Q: An asparagine on one of the target's helices hydrogen-bonds to the CDR3 loop of a nanobody. The target is a bacterial carboxymuconolactone decarboxylase-like domain-containing protein.

Target sequence: MQPGAPAGDTPPPQPPWLSVIEHRDPQFADSYLAMRERILKDGAIPAKYKLLIGMVTDAIAAHPDGVRTLADNARAAGATEPEVTEAVEVGYLYGGTAALVMGANAFGG

Starting nanobody: EVQLVESGGGVVQPGGSLRLSCVASRILSDSSLMAWYRQTPGNQRDWLATIINDDRKRYADSVKGRFTVSRDNAKNTVYLQMNSLRPEDTALYYCRDLFGDYWGQGTLVTVSS

Backbone model:
Amino acid sequence: MQPGAPAGDTPPPQPPWLSVIEHRDPQFADSYLAMRERILKDGAIPAKYKLLIGMVTDAIAAHPDGVRTLADNARAAGATEPEVTEAVEVGYLYGGTAALVMGANAFGG
Amino acid sequence: EVQLVESGGGVVQPGGSLRLSCVASRILSDSSLMAWYRQTPGNQRDWLATIINDDRKRYADSVKGRFTVSRDNAKNTVYLQMNSLRPEDTALYYCRDLFGDYWGQGTLVTVSS
Repeated sequence: MQPGAPAGDTPPPQPPWLSVIEHRDPQFADSYLAMRERILKDGAIPAKYKLLIGMVTDAIAAHPDGVRTLADNARAAGATEPEVTEAVEVGYLYGGTAALVMGANAFGG
Repeated sequence: EVQLVESGGGVVQPGGSLRLSCVASRILSDSSLMAWYRQTPGNQRDWLATIINDDRKRYADSVKGRFTVSRDNAKNTVYLQMNSLRPEDTALYYCRDLFGDYWGQGTLVTVSS
């Protein structure tokens, strides 16, 4: 970061909810992280599409930051703009207009 | 706790090379989807490279052929080898776990004559 760069947006080393859980039950947190990796790794479904599945789940759950983050991570994993678009449309089919509104966060920003 | 620590940044002349390291306190599998980004002041973070596994790597056009991502699973470390550096490569460099939302503090690379 250069001197005079945008201040104040240093992300935490891990999500606060995970820190809360880890404090109460560190063995559980370790198991969660191992299971997350096992689920999301490249496998029968390429990782990029698993990330898009997560994005759609967040759109239905009304979590706009998750939609944005998972869409961007899917792109970094190789998802194309048409693939992101179709995933958002699937979210609309099963989650209705509310999920479509949330899904639009995949493209803003 | 899960942390990512970048290191290896510094000042280098145009045409030079640097190798950045990203050490995870807890990488539980060699299947982790890890990526490198960089950020200049006033701009959003730009994706540079992703290592999906040892045989599958992706690069942004701006760095393809000059940067190489790799991983040493025994050391829980991901590397970014940067060759043929240019002044426009000056930035704060971050590694990221694409299954989470973790960002480290980054490591500064300055390319100047």

How do they meet?

A: Every structure and outcome here is computed, from comparisons of predicted interfaces, and none is measured. With each chain numbered sequentially, that asparagine is target N73, held by binder R96 and the backbone of L98. Binder F99 lies against the target stretch from R36 to K41, CDR1 reaches target E37, and CDR2 meets target D42 and A76. The best design at any point serves as the template for new mutations.

Q: What does L98Y do in CDR3?

A: The leucine rests against target N73 and A76. Tyrosine ranks far worse, with no reliable pose. Its ring may be too bulky to sit against this helix.

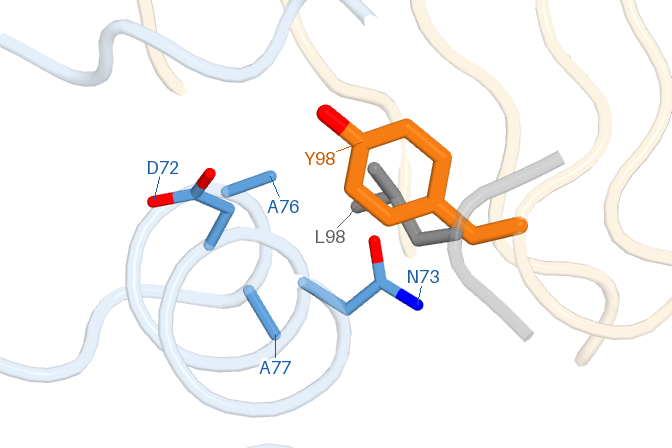
L98Y beside target N73, A76 and A77, with the old side chain gray, the new one orange and target residues blue. Throughout, dashed lines are the polar contacts of just the one model drawn; only those that persist from model to model count as bonds in the text.

Q: And S31A/L98S/F99I?

A: Binder S31 touches target K41, L98 covers N73 and A76, and F99 contacts R36, E37, L40 and K41. The combination is disfavored by the calculation, and its placement is uncertain. Serine may offer too little packing at 98, but the mutations cannot be judged separately here.

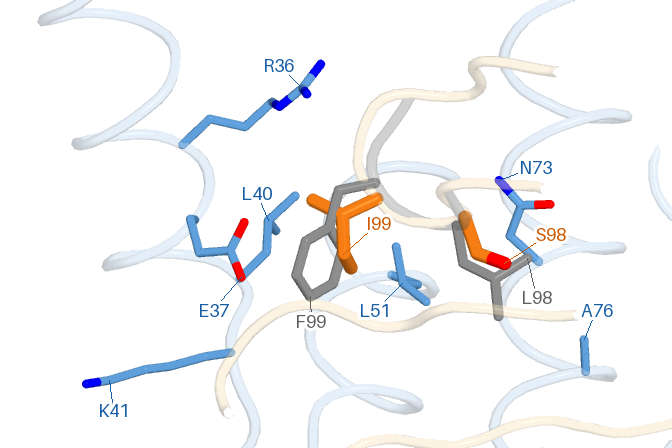
F99I and L98S, laid onto the template's pose, near target E37, L40, N73 and A76.

Q: How does R26Y/I52H/L98N fare?

A: Binder R26 forms a salt bridge with target D30, I52 leans on target D42, and L98 sits at N73 and A76. The variant comes out behind in the prediction, without a dependable pose. Tyrosine cannot keep that charge pair, which is one possible cost among several.

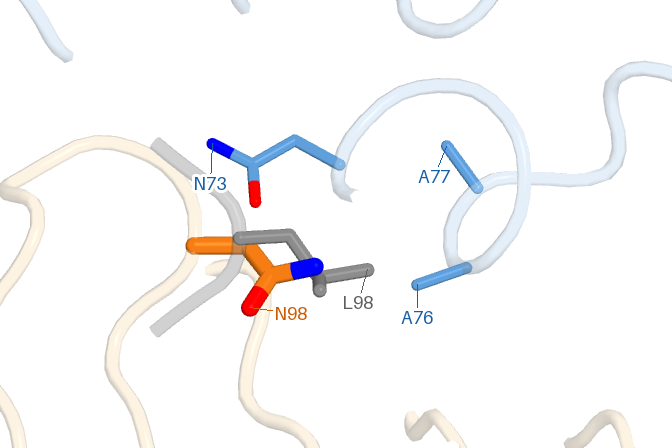
L98N beside target N73, A76 and A77.

Q: What about S29L/R58Y/R96D?

A: Binder S29 grazes target E37, R58 rests on G78, and R96 hydrogen-bonds to N73. This set is predicted to impair binding and leaves the geometry unresolved. A short aspartate probably cannot reach N73 as arginine does, though that change is not isolated.

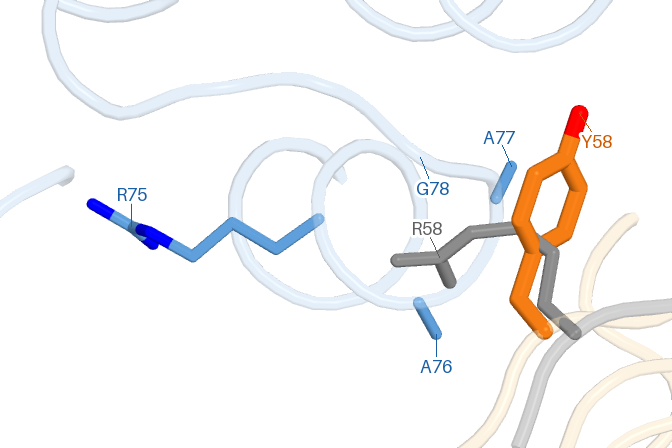
R58Y near target R75, A76, A77 and G78.

Q: What happens with S32R/R58I/L98E/Y102F?

A: Binder S32 hydrogen-bonds to target E37, R58 meets G78, L98 meets N73 and A76, and Y102 lies along P13 to P15. The ranking is essentially unchanged, so the template stays. R32 only brushes target E37, I58 contacts A77, and F102 touches Q14, P15, L18 and L33. E98 preserves leucine's contacts, suggesting that its carbon stem can stand in. Gains and losses may cancel.

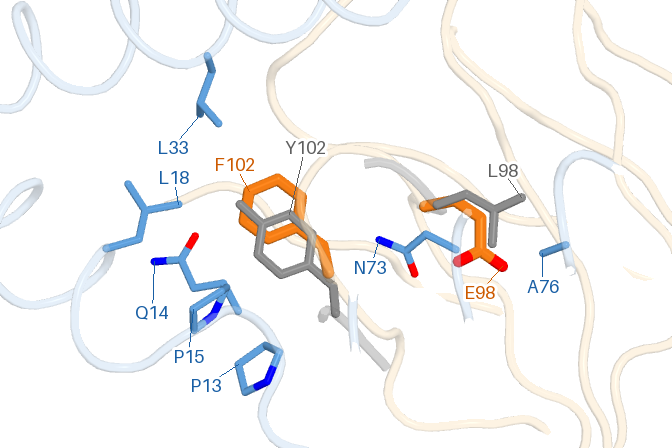
Y102F and L98E with target Q14, P15, L18, L33, N73 and A76.

Q: And L98P alone?

A: Leucine meets target N73 and A76, with a backbone hydrogen bond to N73. Proline is strongly disfavored, and no trustworthy pose emerges. It lacks an amide hydrogen and restricts the backbone, so it may distort the loop here.

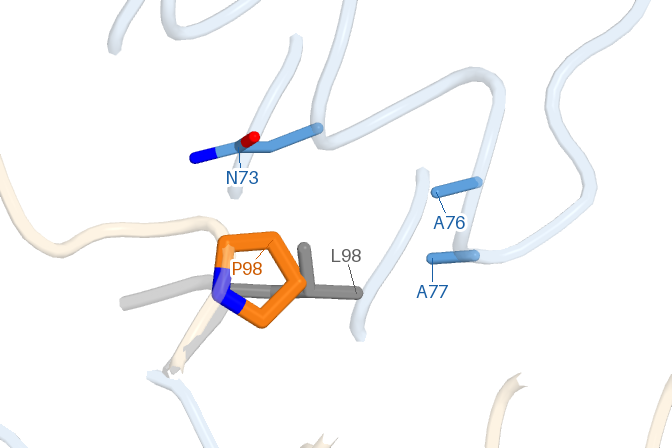
L98P, laid onto the template's pose, beside target N73, A76 and A77.

Q: What does S32F do in CDR1?

A: Serine hydrogen-bonds to target E37 through both backbone and side chain. Phenylalanine is computed to be unfavorable. Its contacts are uncertain, but a large nonpolar ring plausibly makes a poor neighbor for a carboxylate.

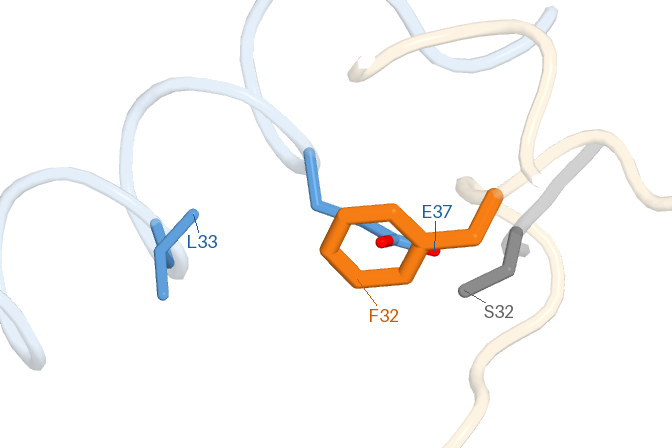
S32F, laid onto the template's pose, near target L33 and E37.

Q: What about G100L?

A: This CDR3 glycine hardly reaches target R36 and N73. Leucine is predicted to improve binding and joins the template. It settles against target L33 and R36, apparently covering surface that glycine leaves bare. Binder W103 also gains a backbone hydrogen bond with target P13, and F99 reaches A47, while I52 loosens from D42.

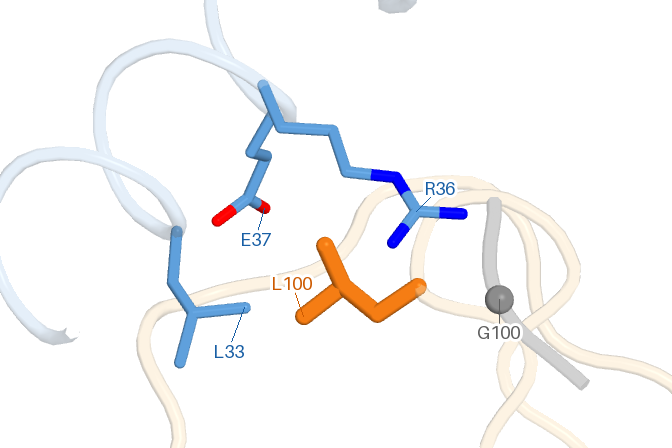
G100L with target L33, R36 and E37.

Q: How does S31F/I52E/R58G/L100I compare?

A: Binder S31 and I52 now only skim target E37 and D42 respectively, R58 touches G78, and L100 covers L33 and R36. The variant ranks worse and cannot be placed reliably. Glutamate near target D42 could be repelled, although any of these mutations may contribute.

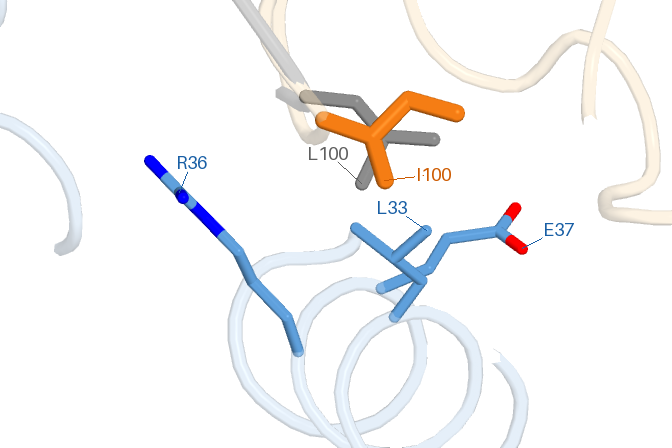
L100I beside target L33, R36 and E37.

Q: And S32G?

A: In this template, serine makes only glancing contact with target E37. Glycine comes out behind. It still grazes E37, and binder R58 and D101 even gain hydrogen bonds to the target's R75 backbone and N73. The contacts do not explain the result; extra loop flexibility might.

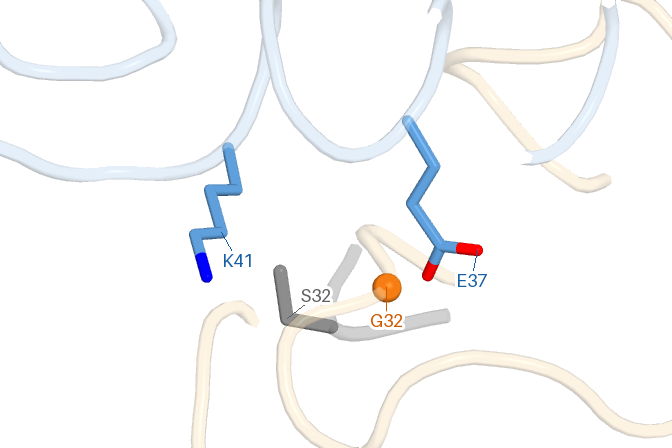
S32G near target E37 and K41.

Q: What does the charge reversal D101K do?

A: The aspartate sits loosely among target P13, P15, R36, T69 and N73. The calculation disfavors lysine and settles on no clear pose. A longer, positive side chain may be unwelcome near target R36.

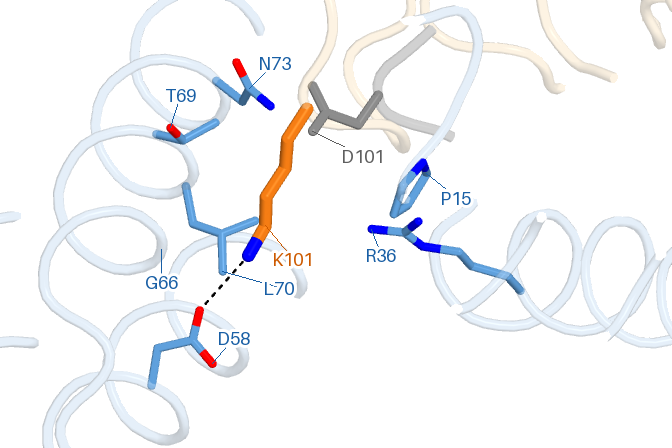
D101K among target P15, R36, T69 and N73.

Q: What about Y102G?

A: Tyrosine now hydrogen-bonds to target Q14 and lies against Q14, P15 and L18. Glycine is predicted to impair binding severely. The arrangement is uncertain, but removing the ring presumably removes support against the target's proline-rich loop.

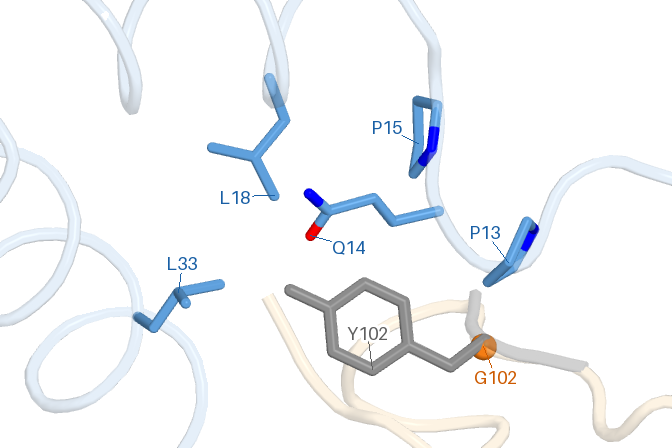
Y102G, laid onto the template's pose, near target Q14, P15 and L18.

Q: And Y102N?

A: The same tyrosine contacts with target Q14, P15 and L18 are at stake. Asparagine also ranks far worse, with no credible pose. A small polar group seems a poor substitute for an aromatic ring here.

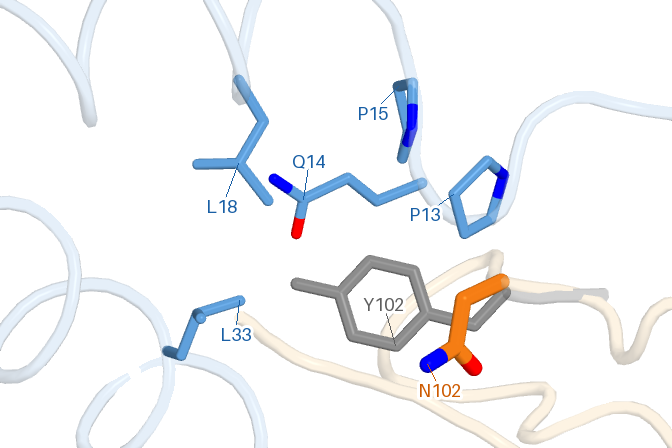
Y102N with target P13, Q14, P15 and L18.

Q: How does F99I fare by itself?

A: Phenylalanine touches target L40, K41 and A47, and its backbone hydrogen-bonds to R36. Isoleucine comes out far ahead and is carried forward. It keeps that bond and nestles against target R36, E37, L40 and K41, while binder L33 and I52 regain packing with A47 and D42. The compact, branched side chain probably fits this helix better. Its earlier showing with S31A/L98S may reflect those companions or the older template.

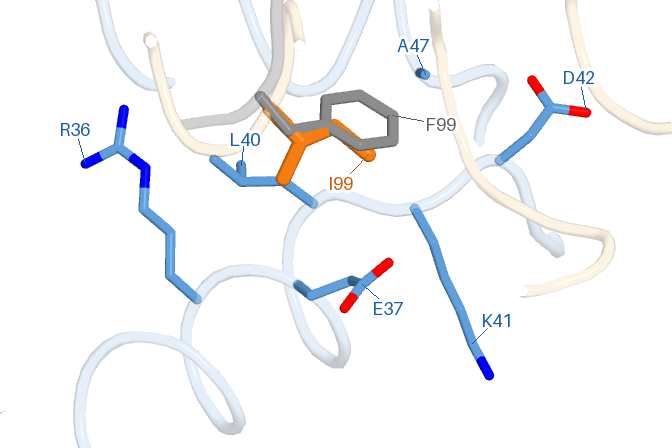
F99I among target R36, E37, L40, K41 and A47.

Q: What happens with R58N/L98I/Y102W?

A: Binder R58 rests on target G78, L98 holds N73 and A76, and Y102 hydrogen-bonds to Q14 while touching L18 and L33. The set is favored by the calculation and becomes the template. Yet N58 and W102 make only faint contacts, I98 meets target N73 without the backbone bond, and L100 slips from R36. These contacts do not account for the gain, and no single mutation can take the credit.

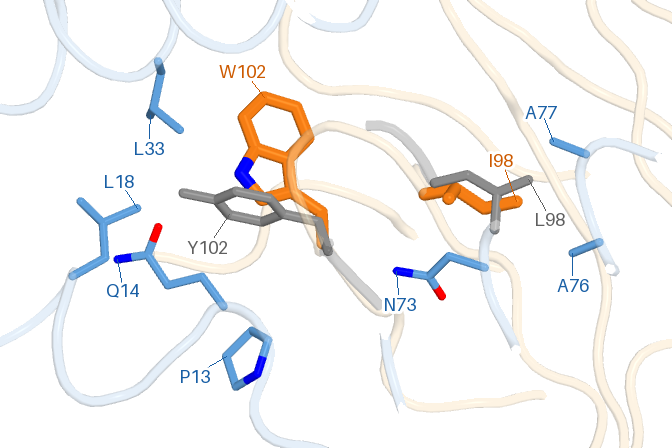
L98I and Y102W with target P13, Q14, N73 and A76.

Q: And L28I/S32N/L33P/R56K?

A: Binder L28 has no consistent partner, S32 skims target E37, binder L33 touches A47 and A77, and R56 forms a salt bridge with D42. Together the mutations rank better, and all are kept. N32 hydrogen-bonds to target E37, I28 brushes it, P33 retains A47, and K56 preserves the salt bridge. The backbones of binder S29 and S31 gain hydrogen bonds to target E37 and D42. Binder E1 also leaves the like-charged target E22, though CDR3 loses some packing. Proline may steady CDR1 for these bonds, but its share is unknown.

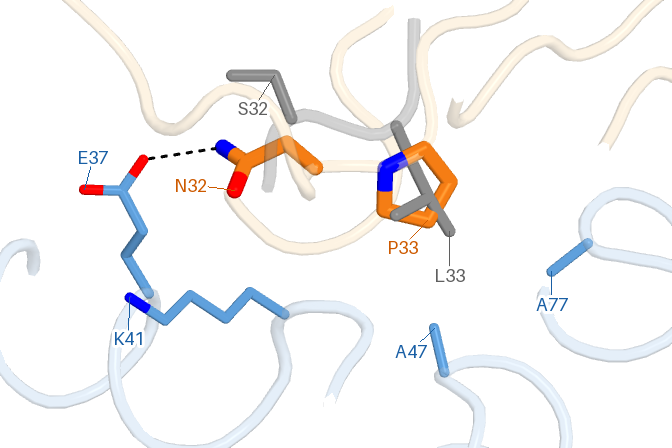
L33P and S32N near target E37, K41, A47 and A77.

Q: What does I98A do?

A: Isoleucine now covers target N73 and A76. Alanine is computed to be unfavorable, so isoleucine stays. A98 touches A76 and recovers the backbone bond to N73, but binder W47 and T50 lose their packing against A76. Filling this space appears to matter more than that bond.

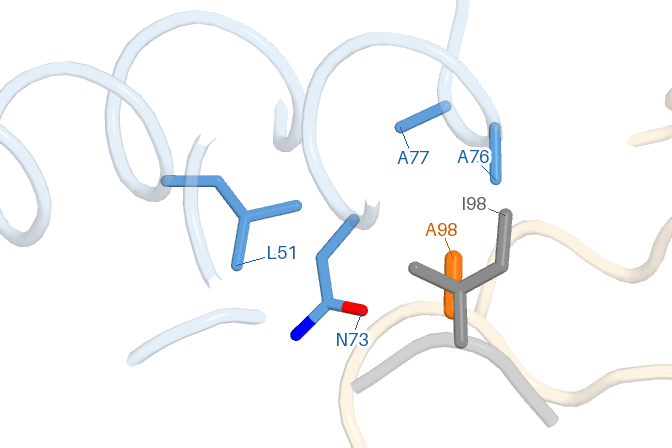
I98A beside target L51, N73, A76 and A77.

Q: What about S29Y/I98L/I99Y/W102Y?

A: Binder S29 bonds through its backbone to target E37, and I98 covers N73 and A76. I99 bonds to R36 and contacts E37, L40 and K41, while W102 lightly touches target P13, Q14 and L33. The variant falls far behind, with no dependable pose. Since L98 and Y102 occur in earlier templates, the tyrosines at 29 and 99 are likelier suspects, perhaps through crowding.

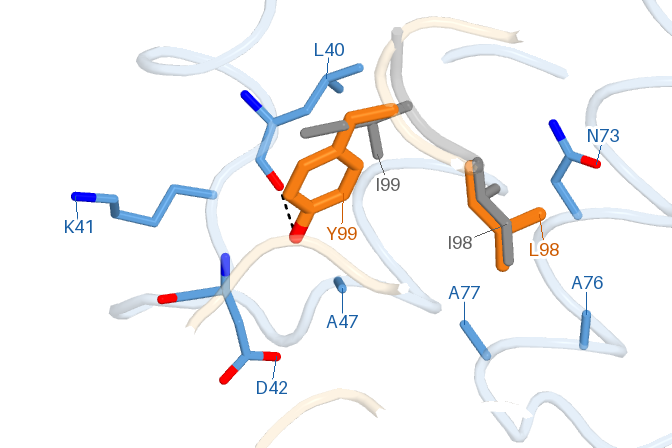
I99Y and I98L with target L40, K41, N73 and A76.

Q: Which design is best overall?

A: It carries L28I/S32N/L33P/R56K/R58N/L98I/F99I/G100L/Y102W, ranks far better than the start, and has a confidently predicted interface.

Its sequence: EVQLVESGGGVVQPGGSLRLSCVASRIISDSNPMAWYRQTPGNQRDWLATIINDDKKNYADSVKGRFTVSRDNAKNTVYLQMNSLRPEDTALYYCRDIILDWWGQGTLVTVSS

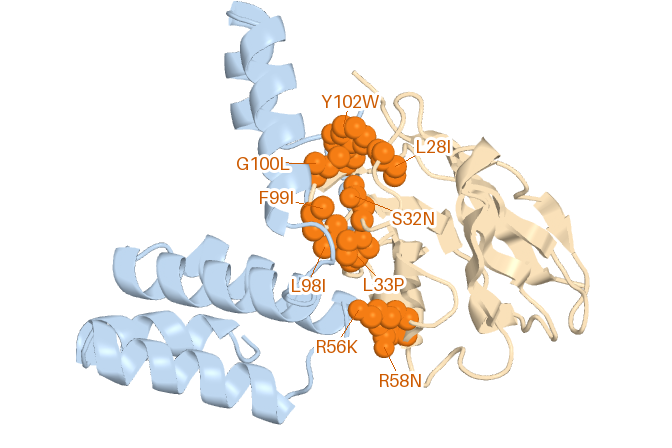
The final complex, with the target pale blue, the binder pale orange and side chains that differ from the start as orange spheres.

Q: What does this target want from a binder?

A: The predictions favor medium-sized aliphatic side chains in CDR3: isoleucine at 98 against target N73 and A76, isoleucine at 99 against E37, L40 and K41, and leucine at 100 against R36 and E37. Many of those partners are charged, but their carbon stems offer nonpolar surface. The evidence is clearest for F99I and G100L, each favored on its own.

Around that core, the favored design has polar anchors: binder N32 and the S29 backbone to target E37, K56 and the S31 backbone to D42, R96 to N73, and T50 to the A76 backbone. Framework residues R45, Y94 and W103 gather around target P11.

The predictions argue against tyrosine, proline or alanine at binder position 98, phenylalanine or glycine at 32, and lysine at 101. At 102 they favor keeping an aromatic ring beside the target's proline-rich loop, where glycine and asparagine are both strongly disfavored.